# Designing a minibinder for a cupin domain-containing protein

The target is a cupin domain-containing protein from Betaproteobacteria.

Target sequence: MKRWFLALALAMLGFALYAQQPGFTRKMVQDQDVSGSNRHAVQVVAEFVPGGAAGKHTHPGEELGYVLEGTLQLEIAGQPPRTLNAGEAFFVPAGAVHDGRNTGSGPAKVLATYVVEKGKPVASPAN

Starting binder: SLPNFLAQNPPSQLKYFGVQLGKIIKKAEEAESSKDKKKAKKLEKEVMKMAFKLRAEMNTPFV

A model of the two together, with the target as the first chain:
Amino acid sequence: MKRWFLALALAMLGFALYAQQPGFTRKMVQDQDVSGSNRHAVQVVAEFVPGGAAGKHTHPGEELGYVLEGTLQLEIAGQPPRTLNAGEAFFVPAGAVHDGRNTGSGPAKVLATYVVEKGKPVASPAN
Amino acid sequence: SLPNFLAQNPPSQLKYFGVQLGKIIKKAEEAESSKDKKKAKKLEKEVMKMAFKLRAEMNTPFV
Repeated sequence: MKRWFLALALAMLGFALYAQQPGFTRKMVQDQDVSGSNRHAVQVVAEFVPGGAAGKHTHPGEELGYVLEGTLQLEIAGQPPRTLNAGEAFFVPAGAVHDGRNTGSGPAKVLATYVVEKGKPVASPAN
Repeated sequence: SLPNFLAQNPPSQLKYFGVQLGKIIKKAEEAESSKDKKKAKKLEKEVMKMAFKLRAEMNTPFV
């Protein structure tokens, strides 16, 4: 039976659905078409436990962020690290490798808006 | 968990994942139906590469 490759691939994807994201969750806010473009605006509230991190990743478009609560250390490739507190904003250029980590002692919450190309993943892993 | 996965991904992202899964399934069917052993092995490698890529994308947190 040669369908075992399909079964294996589906099992690996099923495992991804059960995988826990350590110290990070997000709450969907909205997902809207951007007029006059092939883009959509995706908006979330990202929540980090102390020490939680997103991990290095990229977006196929720009990210506009605003810290709602706590402290975020933001690393964008080619820039010095920034520490951001509640009330502070940040911008990630399209395709820039970046990472966010909660370096505070309490929860961190970030309102993030991605203006990204349709038909691509909102985030891709990076090194 | 499946409920957490669905709640944490925008509708457009879930659509993207579904499209990629459909492509993986179609490629796997092509590999299974191929009578050329060399072609079938190449297609099976492509299926696994696509599956690992999709899993990585599904597991990527973002901020």

All structures and effects described here come from computation, not from experiment.

## Design 1

Problem: How would you characterise the predicted outcome of P11E/Y16K/E32Q?

Solution: Impaired binding, with no reliable pose. In the starting binder, loop residues P11 and Y16 rest against target D31 and G119–P121 respectively, while E32 in helix 2 forms a salt bridge with target R3. Neutral glutamine cannot form that bridge, but any of the replacements could be responsible.

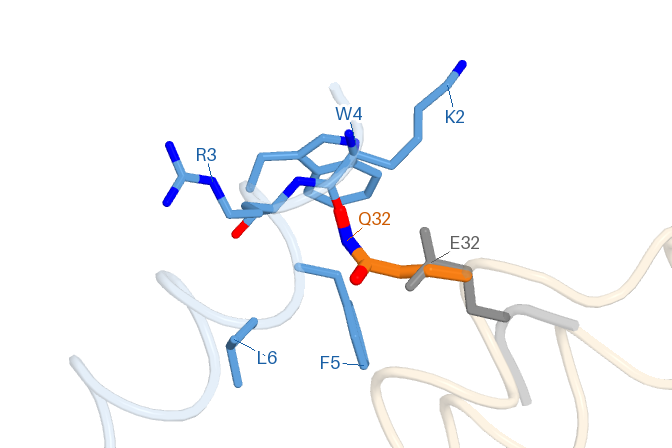
E32Q beside target K2–L6, with the old side chain gray, the new one orange and target residues blue. In every panel, a dashed line is a polar contact in that particular model; a bond that most other predictions lack is treated as absent in the text.

## Design 2

Problem: Is P11A/M48Q/L54Q predicted to harm or help the complex?

Solution: Harm it; no dependable pose emerges. Binder M48 and L54, in helix 3, cover L8, M12 and L13 of the target's helix. Polar glutamines probably suit that greasy surface poorly, though P11A may also contribute.

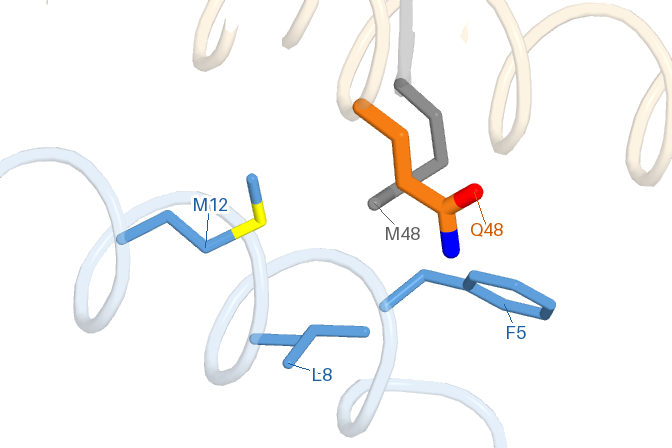
M48Q laid onto the earlier pose, near target F5, L8 and M12.

## Design 3

Problem: If A51V were the only difference from the running best, would predicted binding stay the same?

Solution: Yes, roughly. In helix 3, alanine touches target A9, and the larger valine also reaches L13. Elsewhere, binder E32 loses its salt bridge, so gains and losses may cancel. The starting binder stays.

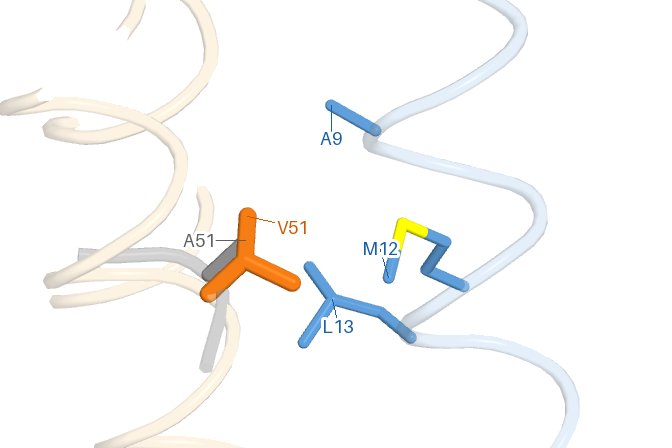
A51V with target A9, M12 and L13.

## Design 4

Problem: Does P11L improve predicted binding?

Solution: No, it makes binding worse and leaves the pose uncertain. Binder P11 lies against target D31. Leucine, like the glutamate and alanine tried here, lacks proline's backbone restraint, which may hold this loop in shape.

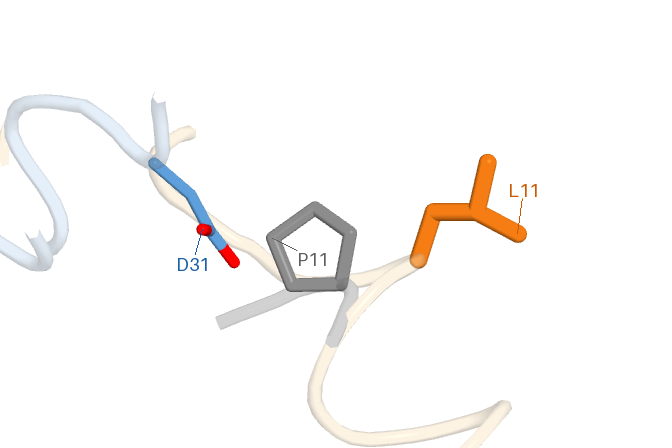
P11L laid onto the earlier pose, beside target D31.

## Design 5

Problem: Is Q13Y/A28Y deleterious in the model?

Solution: Yes, and the complex cannot be placed reliably. Binder loop residue Q13 hydrogen-bonds to the backbone of target V122, and A28 in helix 2 meets target L6. A bulky tyrosine could crowd either site.

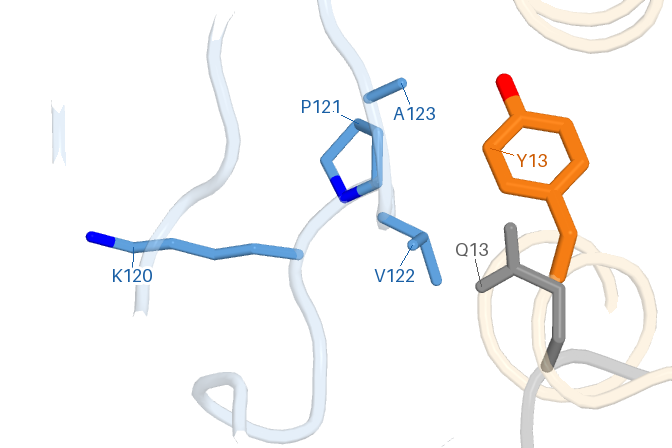
Q13Y near target K120–A123.

## Design 6

Problem: How would you characterise the computed effect of S1D/P10A?

Solution: Essentially unchanged binding. Binder position 1 keeps its hydrogen bond to target L17, which uses only backbone atoms. In the loop, A10 touches target M28, D31 and V42 just as proline does. The running best is still the starting binder.

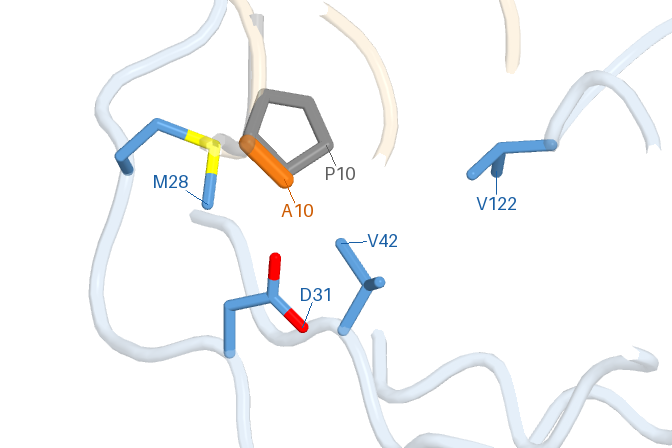
P10A with target M28, D31, V42 and V122.

## Design 7

Problem: Is N59A expected to be harmful or helpful?

Solution: Neither; it is roughly neutral and is not kept. At the end of helix 3, N59 touches target A16, and its backbone hydrogen-bonds to Q21. Alanine makes no lasting contact, suggesting that these interactions add little.

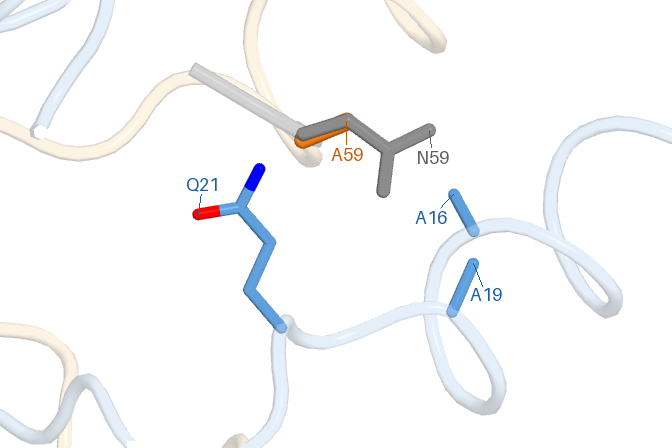
N59A near target A16, A19 and Q21.

## Design 8

Problem: If Q13E/E32Q/F62W were the only changes, would predicted binding remain the same?

Solution: No, it would increase, and this becomes the running best. In the binder's tail, the larger W62 adds packing against target strand residues V42 and V44, and its backbone gains hydrogen bonds to H57 and H59. Binder E13 keeps glutamine's contacts, while Q32 trades the salt bridge with target R3 for a hydrogen bond to the K2 backbone. Tryptophan is a plausible source of the gain, but it is not tested alone.

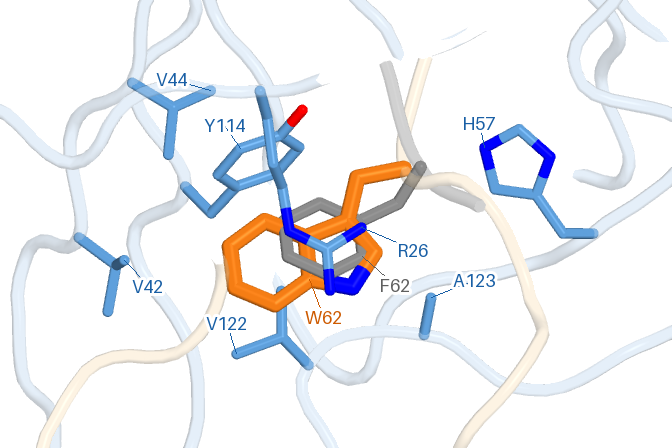
F62W among target R26, V42, V44, H57, Y114, V122 and A123.

## Design 9

Problem: Does F17M improve modelled binding?

Solution: No, it weakens it. Neither side chain at this binder loop position holds a steady target contact, so the effect is probably indirect. Elsewhere, binder S1 and W62 lose their hydrogen bonds to target L17 and H57 respectively.

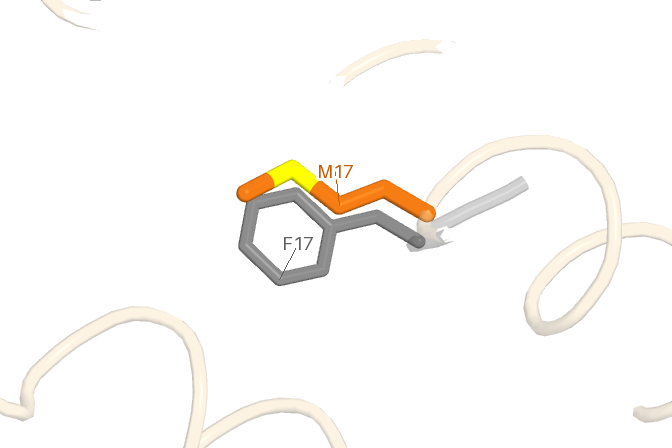
F17M, with no target residue close enough to draw.

## Design 10

Problem: Is F5V/F17M/N59K predicted to be deleterious?

Solution: Yes, severely, with no trustworthy pose. Binder F5 in helix 1 lies against target L17, which the smaller valine may not reach, and N59K adds a charge near target Q21. F17M alone costs less, implicating one or both of the other replacements.

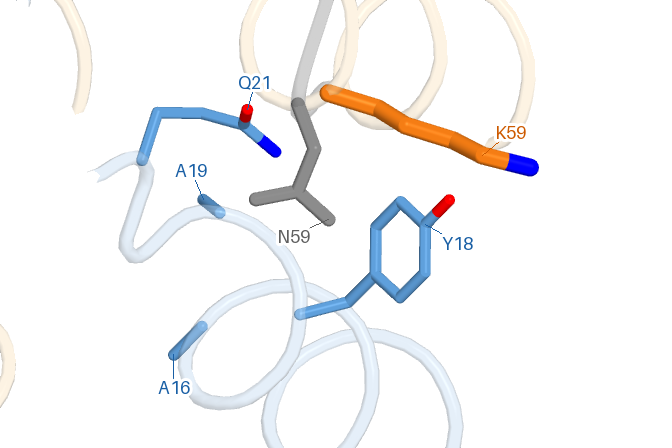
N59K near target A16, Y18, A19 and Q21.

## Design 11

Problem: How would you characterise the predicted outcome of F17M/L21P?

Solution: Improved binding, and both replacements carry forward. In helix 2, L21 only grazes target L10 and L13, whereas P21 sits against L13 and L17. The pose shifts, bringing binder L2 onto target L10, L13 and G14, while binder M17 merely brushes target R26 and P121. Since F17M alone is unfavorable, proline makes the difference, perhaps by reshaping the backbone to fit the target's helix.

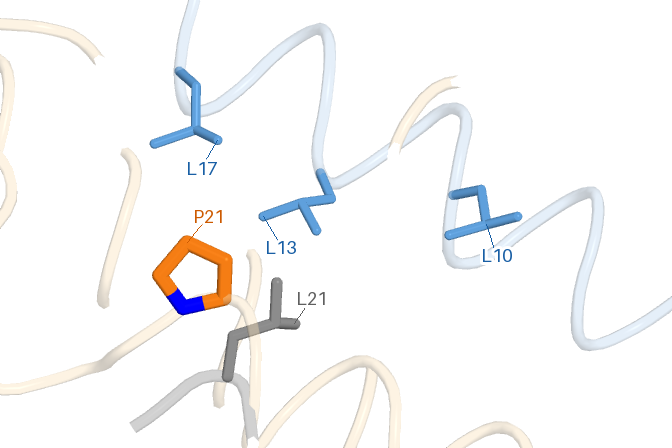
L21P with target L10, L13 and L17.

## Design 12

Problem: Is T60V/W62M harmful or helpful in the model?

Solution: Very harmful; no convincing pose remains. In the binder's tail, T60 hydrogen-bonds through its backbone to target R26, and W62 nestles among target R26, M28, V44, Y114, V122 and A123. Slender methionine probably cannot fill the ring's space, though valine's share is unknown.

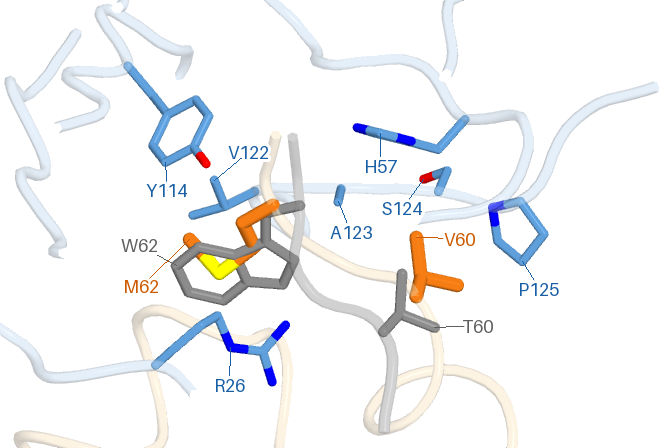
T60V/W62M near target R26, H57, Y114 and V122–P125.

## Design 13

Problem: If N59K/W62F were the only changes, would computed binding hold steady?

Solution: No, it would decrease. Binder F62 touches the same residues as tryptophan, but its backbone loses the hydrogen bonds to target H57 and H59. Binder K59 meets target A19, where asparagine only skims Q21, P22 and F24. Tryptophan may position the tail better, although lysine could also be at fault.

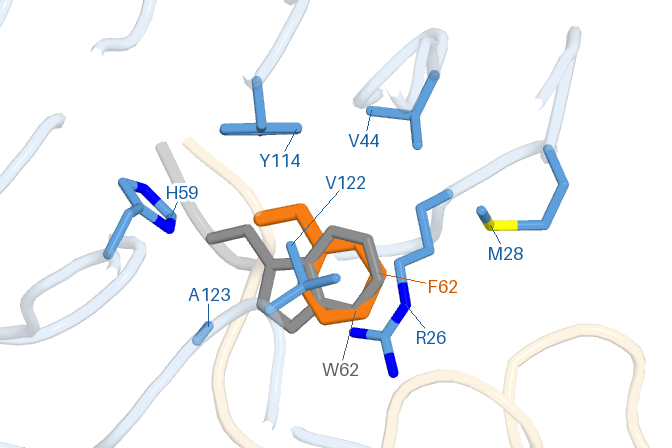
W62F among target R26, M28, V44, H59, Y114, V122 and A123.

## Design 14

Problem: Does A51V improve predicted binding to the target?

Solution: Yes, and it joins the running best. In the shifted pose, binder A51 scarcely reaches target M12 and A16, while valine's extra methyl groups settle against M12. The same replacement is neutral in design 3, so its value seems to depend on how the helices meet.

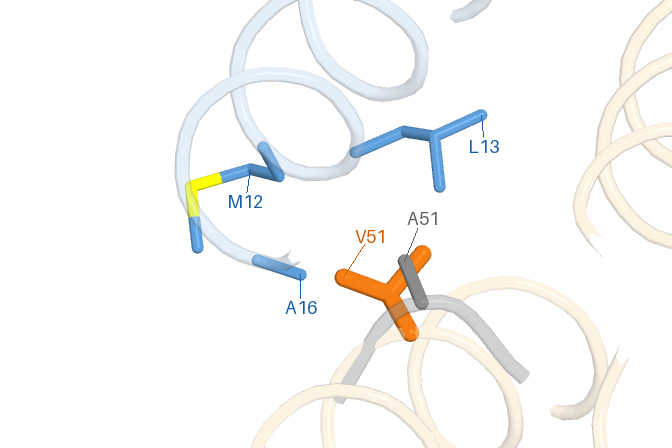
A51V with target M12, L13 and A16.

## Design 15

Problem: Is Y16W/V63A expected to be deleterious?

Solution: Yes, strongly. Binder W16 keeps tyrosine's hydrogen bonds to target D31 and V122 but exchanges packing on D31 and H40 for V44. Shrinking the binder's terminal V63 loses hydrophobic contact with target L72 and V110, along with hydrogen bonds to H57 and G100. Binder W62 also loses its bonds to target H57 and H59. A loosened tail is a likely explanation, but the replacements are not separated.

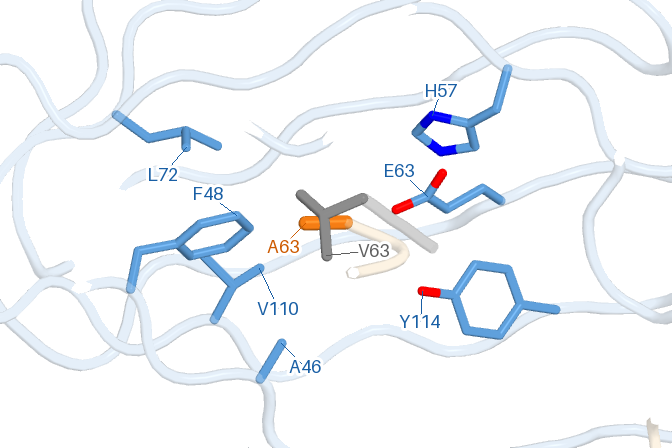
V63A among target A46, F48, H57, E63, L72, V110 and Y114.

## Design 16

Problem: How would you characterise the computed effect of T60I?

Solution: Improved binding, and the replacement is kept. Binder I60 retains threonine's backbone hydrogen bond to target R26 and adds packing against H57, A123, S124 and P125. The longer, nonpolar side chain appears to cover surface that threonine leaves open.

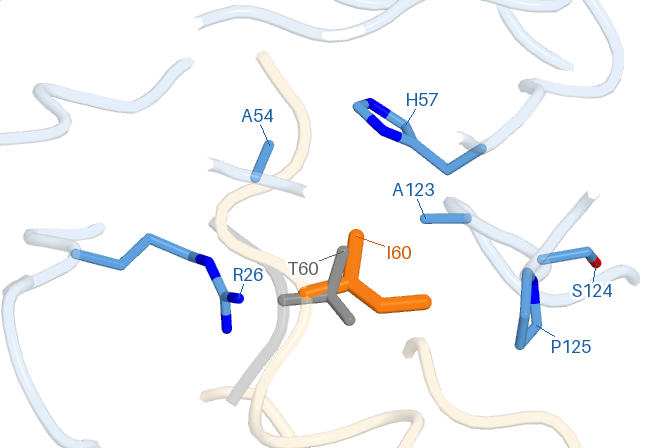
T60I with target R26, A54, H57 and A123–P125.

## What this target wants

The best binder is design 16, which carries Q13E/F17M/L21P/E32Q/A51V/T60I/F62W. It has a confidently modelled interface and is predicted to bind far better than the start.

Final binder: SLPNFLAQNPPSELKYMGVQPGKIIKKAEEAQSSKDKKKAKKLEKEVMKMVFKLRAEMNIPWV

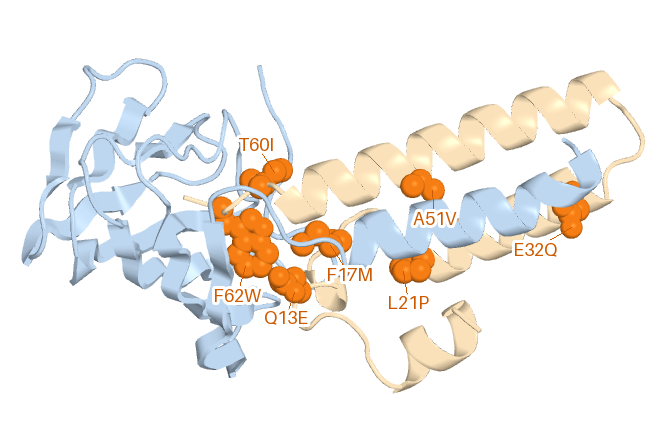
The whole final complex, with the target pale blue, the binder pale orange and side chains that differ from the start as orange spheres.

The predictions favor a hydrophobic binder tail: isoleucine at 60, proline at 61, tryptophan at 62 and valine at 63. These side chains pack against the target's strands and loops, while the tail's backbone hydrogen-bonds to target R26, H57, H59, G100 and Y114.

Along the target's helix, the models favor nonpolar partners, notably binder P21 against target L13 and L17, and binder M48 and V51 against target M12. Polar contacts complete the final interface: binder Y16 hydrogen-bonds to target D31, and binder E13 and K15 form salt bridges with target R26 and D31 respectively.

The predictions discourage replacing binder P11 or introducing F17M without L21P. Less certainly, because they appear only in combinations, they also count against smaller side chains at binder positions 5, 62 and 63, glutamines at 48 and 54, tyrosines at 13 and 28, and lysine at 59.